The target was a PKD domain-containing protein from Methanosarcina.

Target sequence: SSTKQNPTHKYSKAGKYTVTLKVTNAAGSNTVTKSNYITVTGTSQAPVADFWGWPLSGKAPLKVTFTETSKGSPTSWKWDFGDGKSSTEKSPTHTYSAARTYTVKLTATNAAGSSTKTKWNYIKVAK

Starting nanobody, numbered sequentially along its chain: QVQLVESGGGLVQAGGSLRLSCTASGRTFGISGVAWFRQAPGKEREFLATVYVSSGKTYYMDSVKGRFTISRDKGKNTVYLQMDSLKPEDTAVYYCTAYDGSYGGKIYWGQGTQVTVSS

Structure prediction before any mutation:
Amino acid sequence: SSTKQNPTHKYSKAGKYTVTLKVTNAAGSNTVTKSNYITVTGTSQAPVADFWGWPLSGKAPLKVTFTETSKGSPTSWKWDFGDGKSSTEKSPTHTYSAARTYTVKLTATNAAGSSTKTKWNYIKVAK
Amino acid sequence: QVQLVESGGGLVQAGGSLRLSCTASGRTFGISGVAWFRQAPGKEREFLATVYVSSGKTYYMDSVKGRFTISRDKGKNTVYLQMDSLKPEDTAVYYCTAYDGSYGGKIYWGQGTQVTVSS
Repeated sequence: SSTKQNPTHKYSKAGKYTVTLKVTNAAGSNTVTKSNYITVTGTSQAPVADFWGWPLSGKAPLKVTFTETSKGSPTSWKWDFGDGKSSTEKSPTHTYSAARTYTVKLTATNAAGSSTKTKWNYIKVAK
Repeated sequence: QVQLVESGGGLVQAGGSLRLSCTASGRTFGISGVAWFRQAPGKEREFLATVYVSSGKTYYMDSVKGRFTISRDKGKNTVYLQMDSLKPEDTAVYYCTAYDGSYGGKIYWGQGTQVTVSS
């Protein structure tokens, strides 16, 4: 077995911790245990990117409103609309001129990192 | 102009079902798609499902796929959201929305109907 102890990994992780309190009164002492009473925020996690668009189909030109719904408190966004154009707005409106089916990506970023949500064949533009 | 009215919301126990209706009135001939969204307290609106008028095709977010079904009644200008196996986290105001492709992509919203799922 490994004898190299790694004490530095012990309490830096995000999570919920059980706290035990001893409560003393005139009648004596009681112990109260509270599960998940303290939340220790350890290492931040990259966002979990997500979004929706509406409408998802229509005739060209099609104006679509995109709204990001990412978890993890992103501080910046990068959209790839699938037609060679991009945006860094949180919730952009984008117009598709050509009749095609478009794959859309959102990369959401915070101090801990980035993640990308891809929705394949998400916007369908007809002539 | 298009007016959208949602109905069918209410209080239901977890595991239960509700069917929401969205009825359109006014100049509806240009409507090419209808969708359902919801907004829980303190959260942003969340897209749920859509149906395309001409093709009848549907699309669902993963969070509701298999539990919610969007359908429409062509003759009544009405779209339904059947919600089965409801959970407390489905509690929200539910909105319908319609896309009108005939006027540069105008989007109409209903006023919303409250759905509350108790444990």

Nothing here was measured: every structure and every outcome came from computational prediction.

The first mutant carried I107→A in the nanobody's CDR3 and was a poorer predicted binder than the starting design. Isoleucine had packed against the target's W54, and with alanine the complex could not be modelled reliably. A lone methyl group probably left too much of the tryptophan ring uncovered.

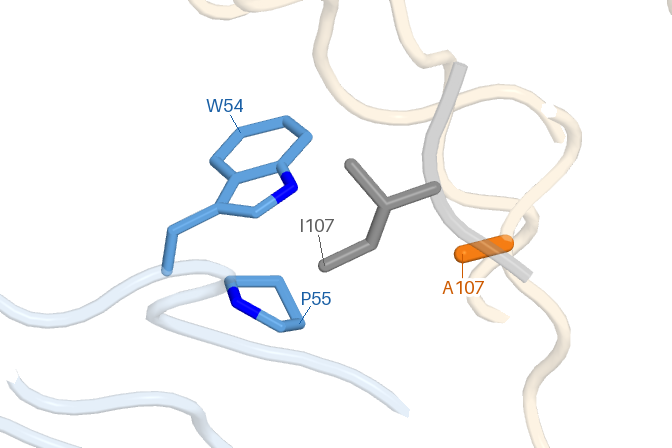
I107→A near target W54 and P55, with the old side chain gray, the new one orange and target residues blue. Only one of the repeated predictions is pictured each time, with dashes for its possible hydrogen bonds; some don't hold up in repeat predictions, and the text doesn't count them.

With A98→M and I107→W together in CDR3, predicted affinity was lower. A98 had only grazed the target's W54, while I107 had rested against it, and the mutant had no dependable binding position. Crowding was a plausible cause, though either larger side chain could have been responsible.

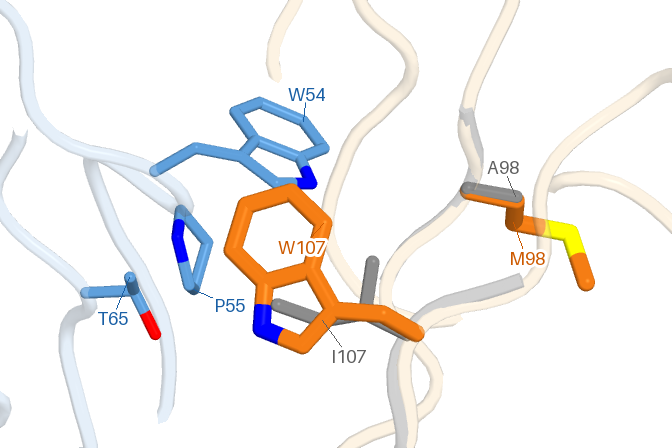
I107→W and A98→M laid onto the earlier pose, with target W54, P55 and T65.

G33→E, in CDR1, gave higher predicted affinity and became the running best. Glycine had hardly reached the target's W54. Glutamate lay along target W54, P55 and L56, hydrogen-bonding to W54, S57 and the backbone of L56 and S57. Its carboxylate apparently found waiting hydrogen-bond donors, which outweighed the loss of packing between the nanobody's T50 and target W54.

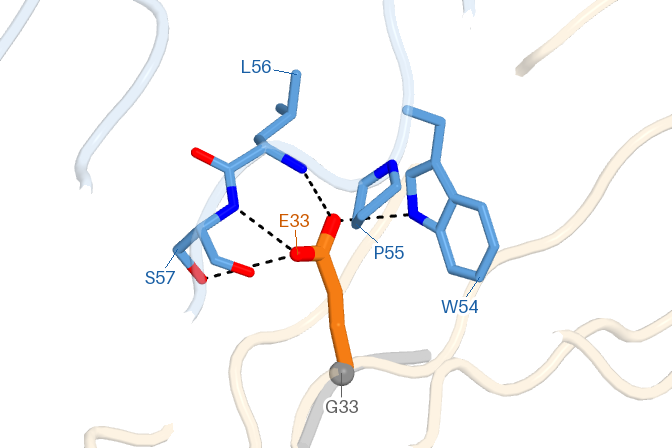
G33→E beside target W54, P55, L56 and S57.

Combining E33→D in CDR1 with Y99→V in CDR3 made a far poorer predicted binder, with no trustworthy pose. Aspartate shortened the side chain that had reached the target's L56 and S57, and valine removed a ring that had covered target W54, P55 and L62. The two effects could not be separated here.

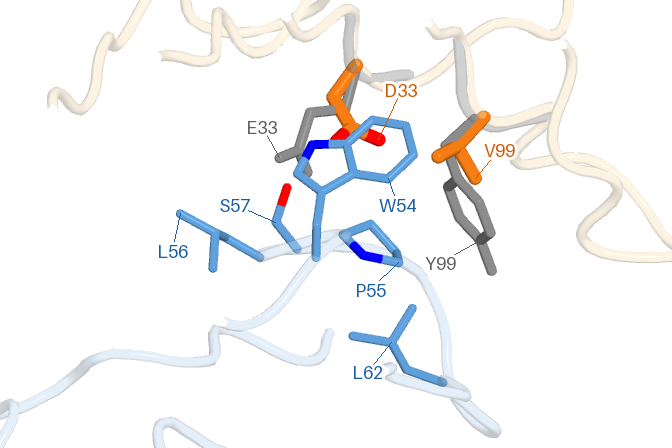
E33→D and Y99→V laid onto the earlier pose, with target W54, P55, L56, S57 and L62.

Predicted affinity was much higher with Y52→F in CDR2 and I107→T in CDR3, and both entered the running best. Phenylalanine kept tyrosine's packing on the target's L56 and S57. Threonine, branched like isoleucine but polar, still packed on target W54 and added a hydrogen bond to it, while the nanobody's E33 and T50 gave up theirs. Framework D62 also gained a salt bridge to target K117. Threonine may have been a better partner for the indole NH, but neither swap was tested alone.

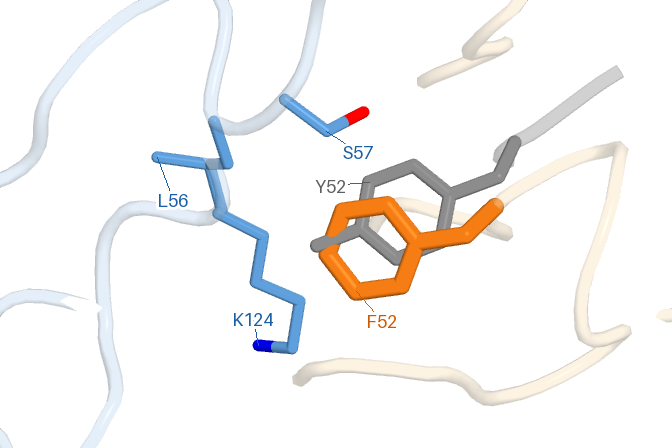
Y52→F beside target L56, S57 and K124.

The CDR1 mutant V34→Y was a poorer predicted binder. Valine had made no lasting contact, and tyrosine merely brushed the target's W54, so the contacts did not explain the drop. This position usually points into a nanobody's core, where a large ring may have fitted badly.

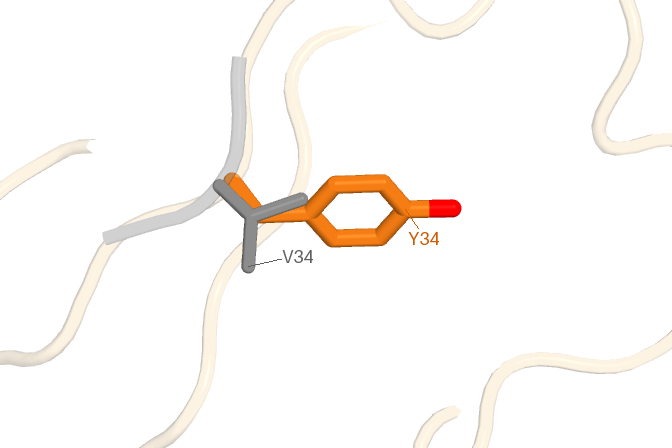
V34→Y, with no target residue near enough to draw.

T97→V and A98→L, neighbours in CDR3, gave much lower predicted affinity. Valine still packed on the target's W54, and leucine stayed at its fringe. Around them, however, the nanobody lost the bonds from T107 to target W54, E33 to target S57 and D62 to target K117, while its E33 and T50 bonded to W54 again. The greasier pair seemed to have unsettled the polar network.

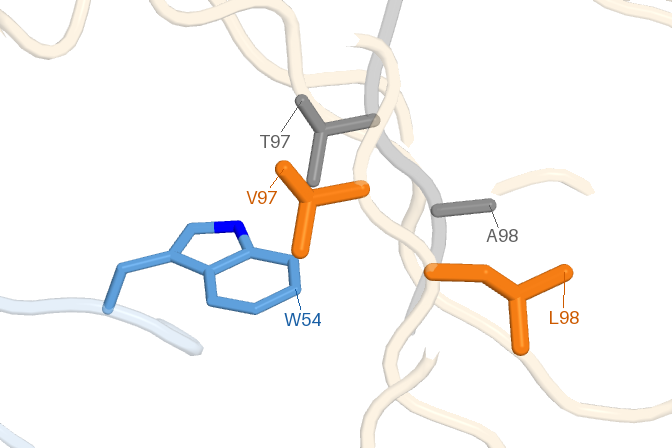
T97→V and A98→L beside target W54.

Y99→H alone made a much poorer predicted binder. Histidine touched the same target residues as tyrosine, W54, P55 and L62, but the nanobody's T107 hydrogen bond and D62 salt bridge disappeared. A smaller, more polar ring probably supported this hydrophobic patch less well.

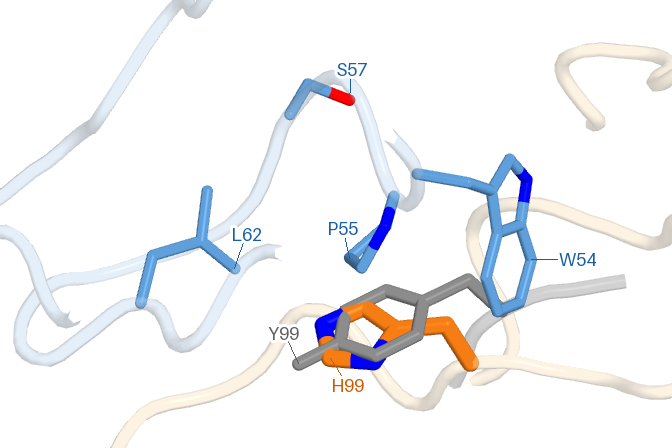
Y99→H beside target W54, P55, S57 and L62.

The next mutant joined F52→W and Y59→V in CDR2 with Y99→F in CDR3, and its predicted affinity was far lower. Tryptophan packed on the target's L56 and hydrogen-bonded to S57, and phenylalanine kept Y99's packing partners. Valine, though, lost everything Y59 had provided: packing on target L56, K119 and Y122, and a hydrogen bond to K119. The nanobody's T107 bond also went. Y59→V was the most visible loss, without being isolated as the cause.

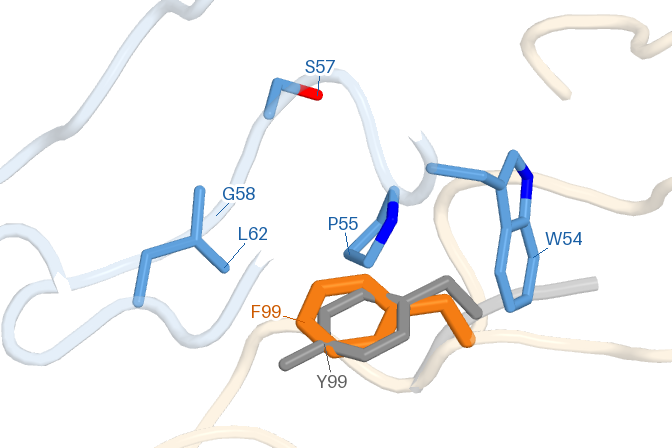
Y99→F beside target W54, P55, S57, G58 and L62.

For G101→S with K106→Q, both in CDR3, predicted affinity was lower. Serine packed on the target's K59, where glycine had made no regular contact, and position 106 stayed clear of the target in both forms. The salt bridge from the nanobody's D62 to target K117 was lost, perhaps through a subtle change in seating.

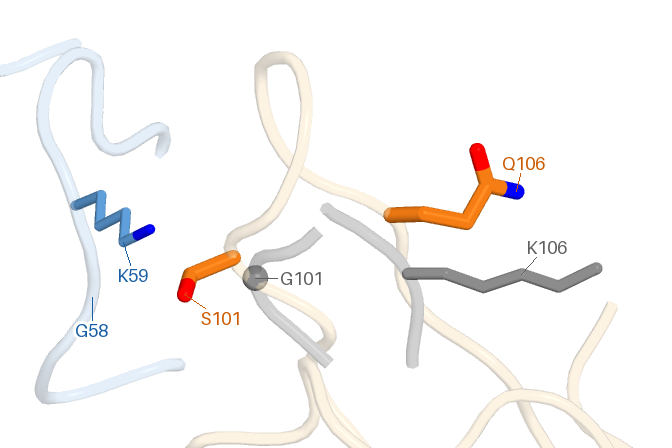
G101→S and K106→Q, with target G58 and K59.

S55→D in CDR2, with G101→S and S102→G in CDR3, produced a better predicted binder, and all three passed into the running best. This time S101 both packed on the target's K59 and hydrogen-bonded to its backbone, and the nanobody's S32 gained a bond to the backbone of target S57. Positions 55 and 102 made no sustained contact before or after. A flexible glycine next door may have helped S101 settle, but the credit belonged to the set.

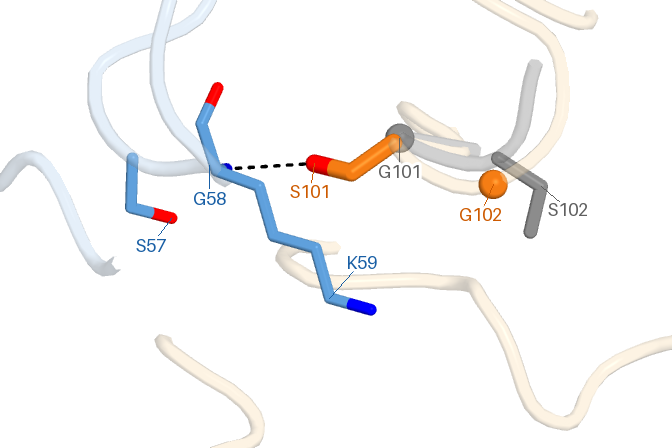
G101→S and S102→G, with target S57, G58 and K59.

Predicted affinity was far lower for G104→F with K106→Q in CDR3. Neither position had held the target before. The F104 backbone now hydrogen-bonded to target N121 and Q106 remained unengaged, but the nanobody shifted and its S101 no longer packed on target K59. The new bond evidently did not compensate.

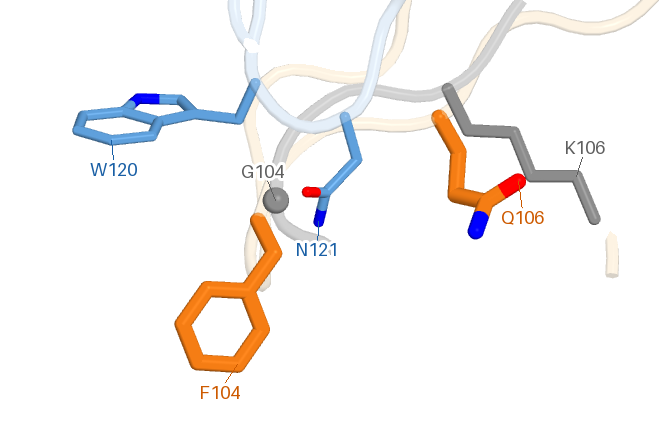
G104→F and K106→Q near target W120 and N121, with the old binder laid onto the new pose.

Pairing S54→V in CDR2 with G104→F left predicted affinity about unchanged, and the running best stood. Neither position engaged the target, before or after. Since phenylalanine was tolerated here, suspicion for the preceding drop fell on K106→Q, alone or in combination.

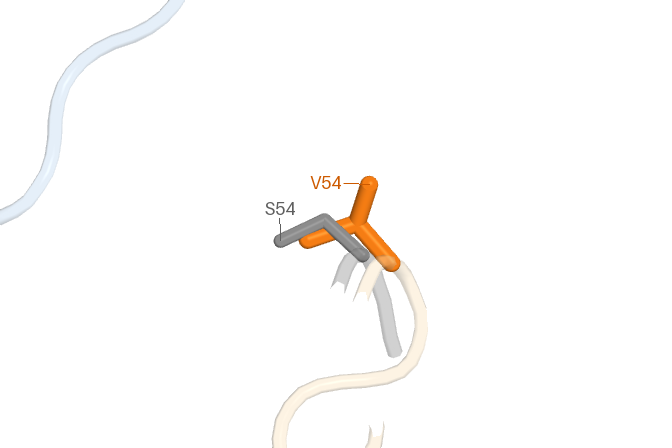
S54→V, with no target residue within drawing range.

S54→V by itself was an equally good predicted binder, near enough, and was not kept. Like serine, valine stayed off the target. This made it unlikely that the swap had been masking a cost of G104→F.

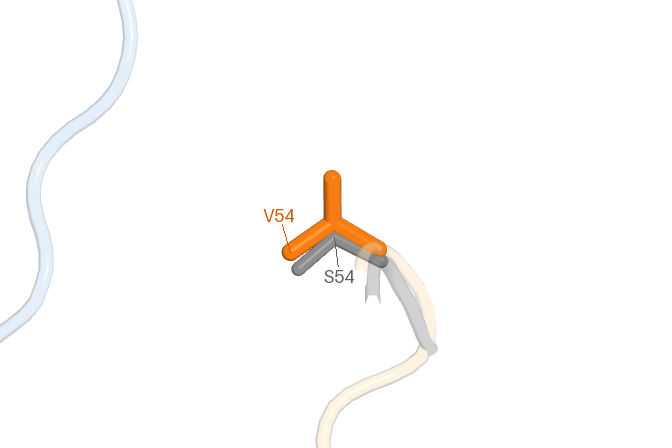
S54→V, shown without target residues because none lay close enough.

With E33→H in CDR1, predicted affinity was much lower, and no reliable pose emerged. Glutamate had packed along the target's W54, P55 and L56 while bonding to S57 and the nearby backbone. A stiff, mostly neutral ring presumably could not stand in for a carboxylate on a flexible arm.

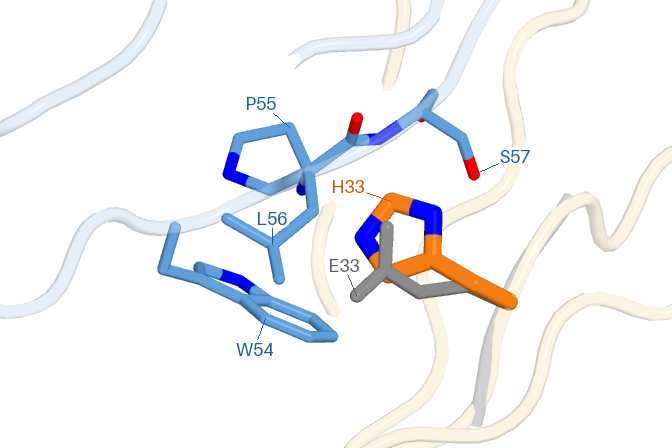
E33→H laid onto the earlier pose, with target W54, P55, L56 and S57.

E33→D, now on its own, was a poorer predicted binder. Aspartate kept the bonds to the backbone of target L56 and S57 and the packing on W54 and L56, but lost P55 and the bond to the S57 side chain. With the charge preserved, reach appeared to be what was missing. The drop was milder than when Y99→V accompanied it, hinting that valine had added harm, although the background differed.

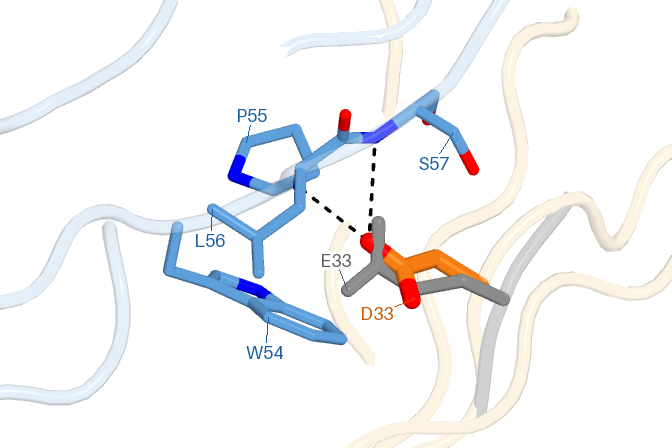
E33→D near target W54, P55, L56 and S57, with the old binder laid onto the new pose.

S32→N in CDR1 and T50→V in CDR2 left predicted affinity essentially level, and neither was retained. Asparagine traded serine's hydrogen bonds with the target's S57 for packing on G58, while valine, like threonine, only skimmed target W54 and L56. The nanobody's E33 gained packing on target S57 as its Y59 lost packing on L56. These exchanges may simply have balanced.

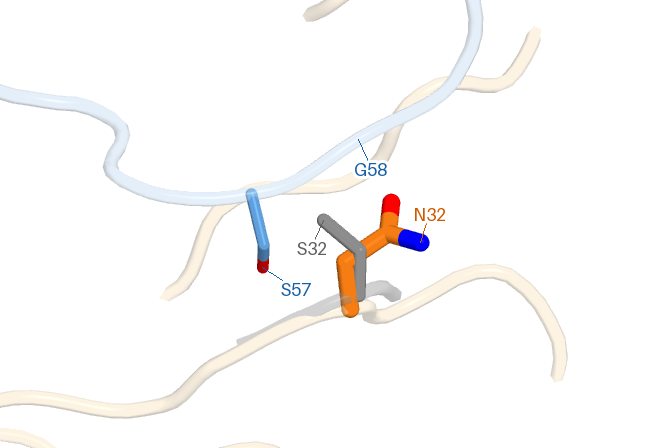
S32→N beside target S57 and G58.

T50→W with F52→K, both in CDR2, made a far poorer predicted binder that sat differently on the target. Tryptophan packed on target W52, whereas threonine had lain near W54 and L56. Lysine formed a salt bridge with target D50, abandoning phenylalanine's packing on L56, S57 and K124. Added bulk and a charge in place of a ring probably made the earlier seating unfavorable.

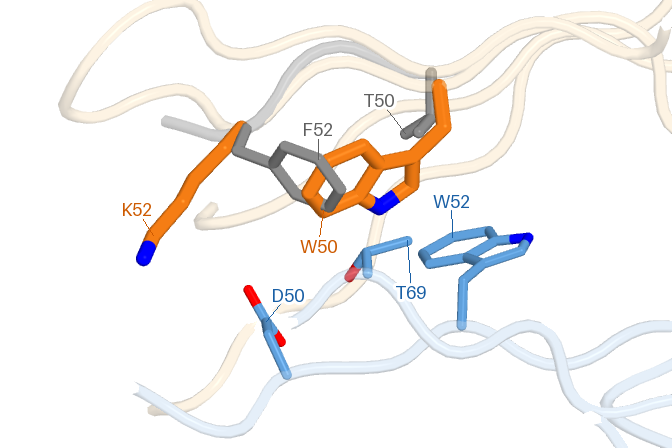
F52→K and T50→W near target D50, W52 and T69, with the old binder laid onto the new pose.

The overall best carried G33→E, Y52→F, S55→D, G101→S, S102→G and I107→T. It was a far better predicted binder than the starting nanobody, with a confidently modelled interface.

Final sequence: QVQLVESGGGLVQAGGSLRLSCTASGRTFGISEVAWFRQAPGKEREFLATVFVSDGKTYYMDSVKGRFTISRDKGKNTVYLQMDSLKPEDTAVYYCTAYDSGYGGKTYWGQGTQVTVSS

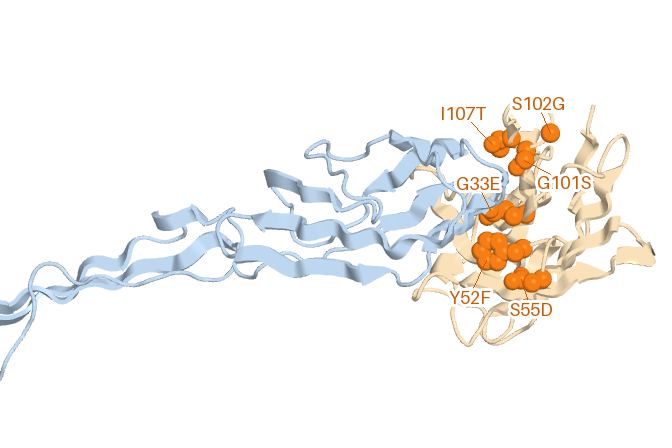
The final complex, with the target pale blue, the nanobody pale orange and the side chains that differ from the start as orange spheres.

The predictions favored a binder built around the target's exposed strand tryptophans. The nanobody's F37, F47 and M61 covered target W52, while its A35, F37, F47, T97, Y99 and T107 surrounded target W54. Tyrosine was preferred at 99, and the best design had a compact hydrogen-bonding side chain at 107. The target's L56 and S57 called for glutamate at nanobody position 33, long enough to pack and to reach their backbone, with aromatic rings at 52 and 59 alongside. At the edges, the nanobody's S32, S101 and D62 made polar contacts with target S57, K59 and K117, respectively.

The predictions disfavored shortening E33 or giving it a ring, shrinking Y99, cutting position 107 to alanine and placing tyrosine at 34. Combinations that enlarged A98, removed Y59, replaced K106, or put bulk at 50 with a charge at 52 also fared poorly, even when they created new contacts.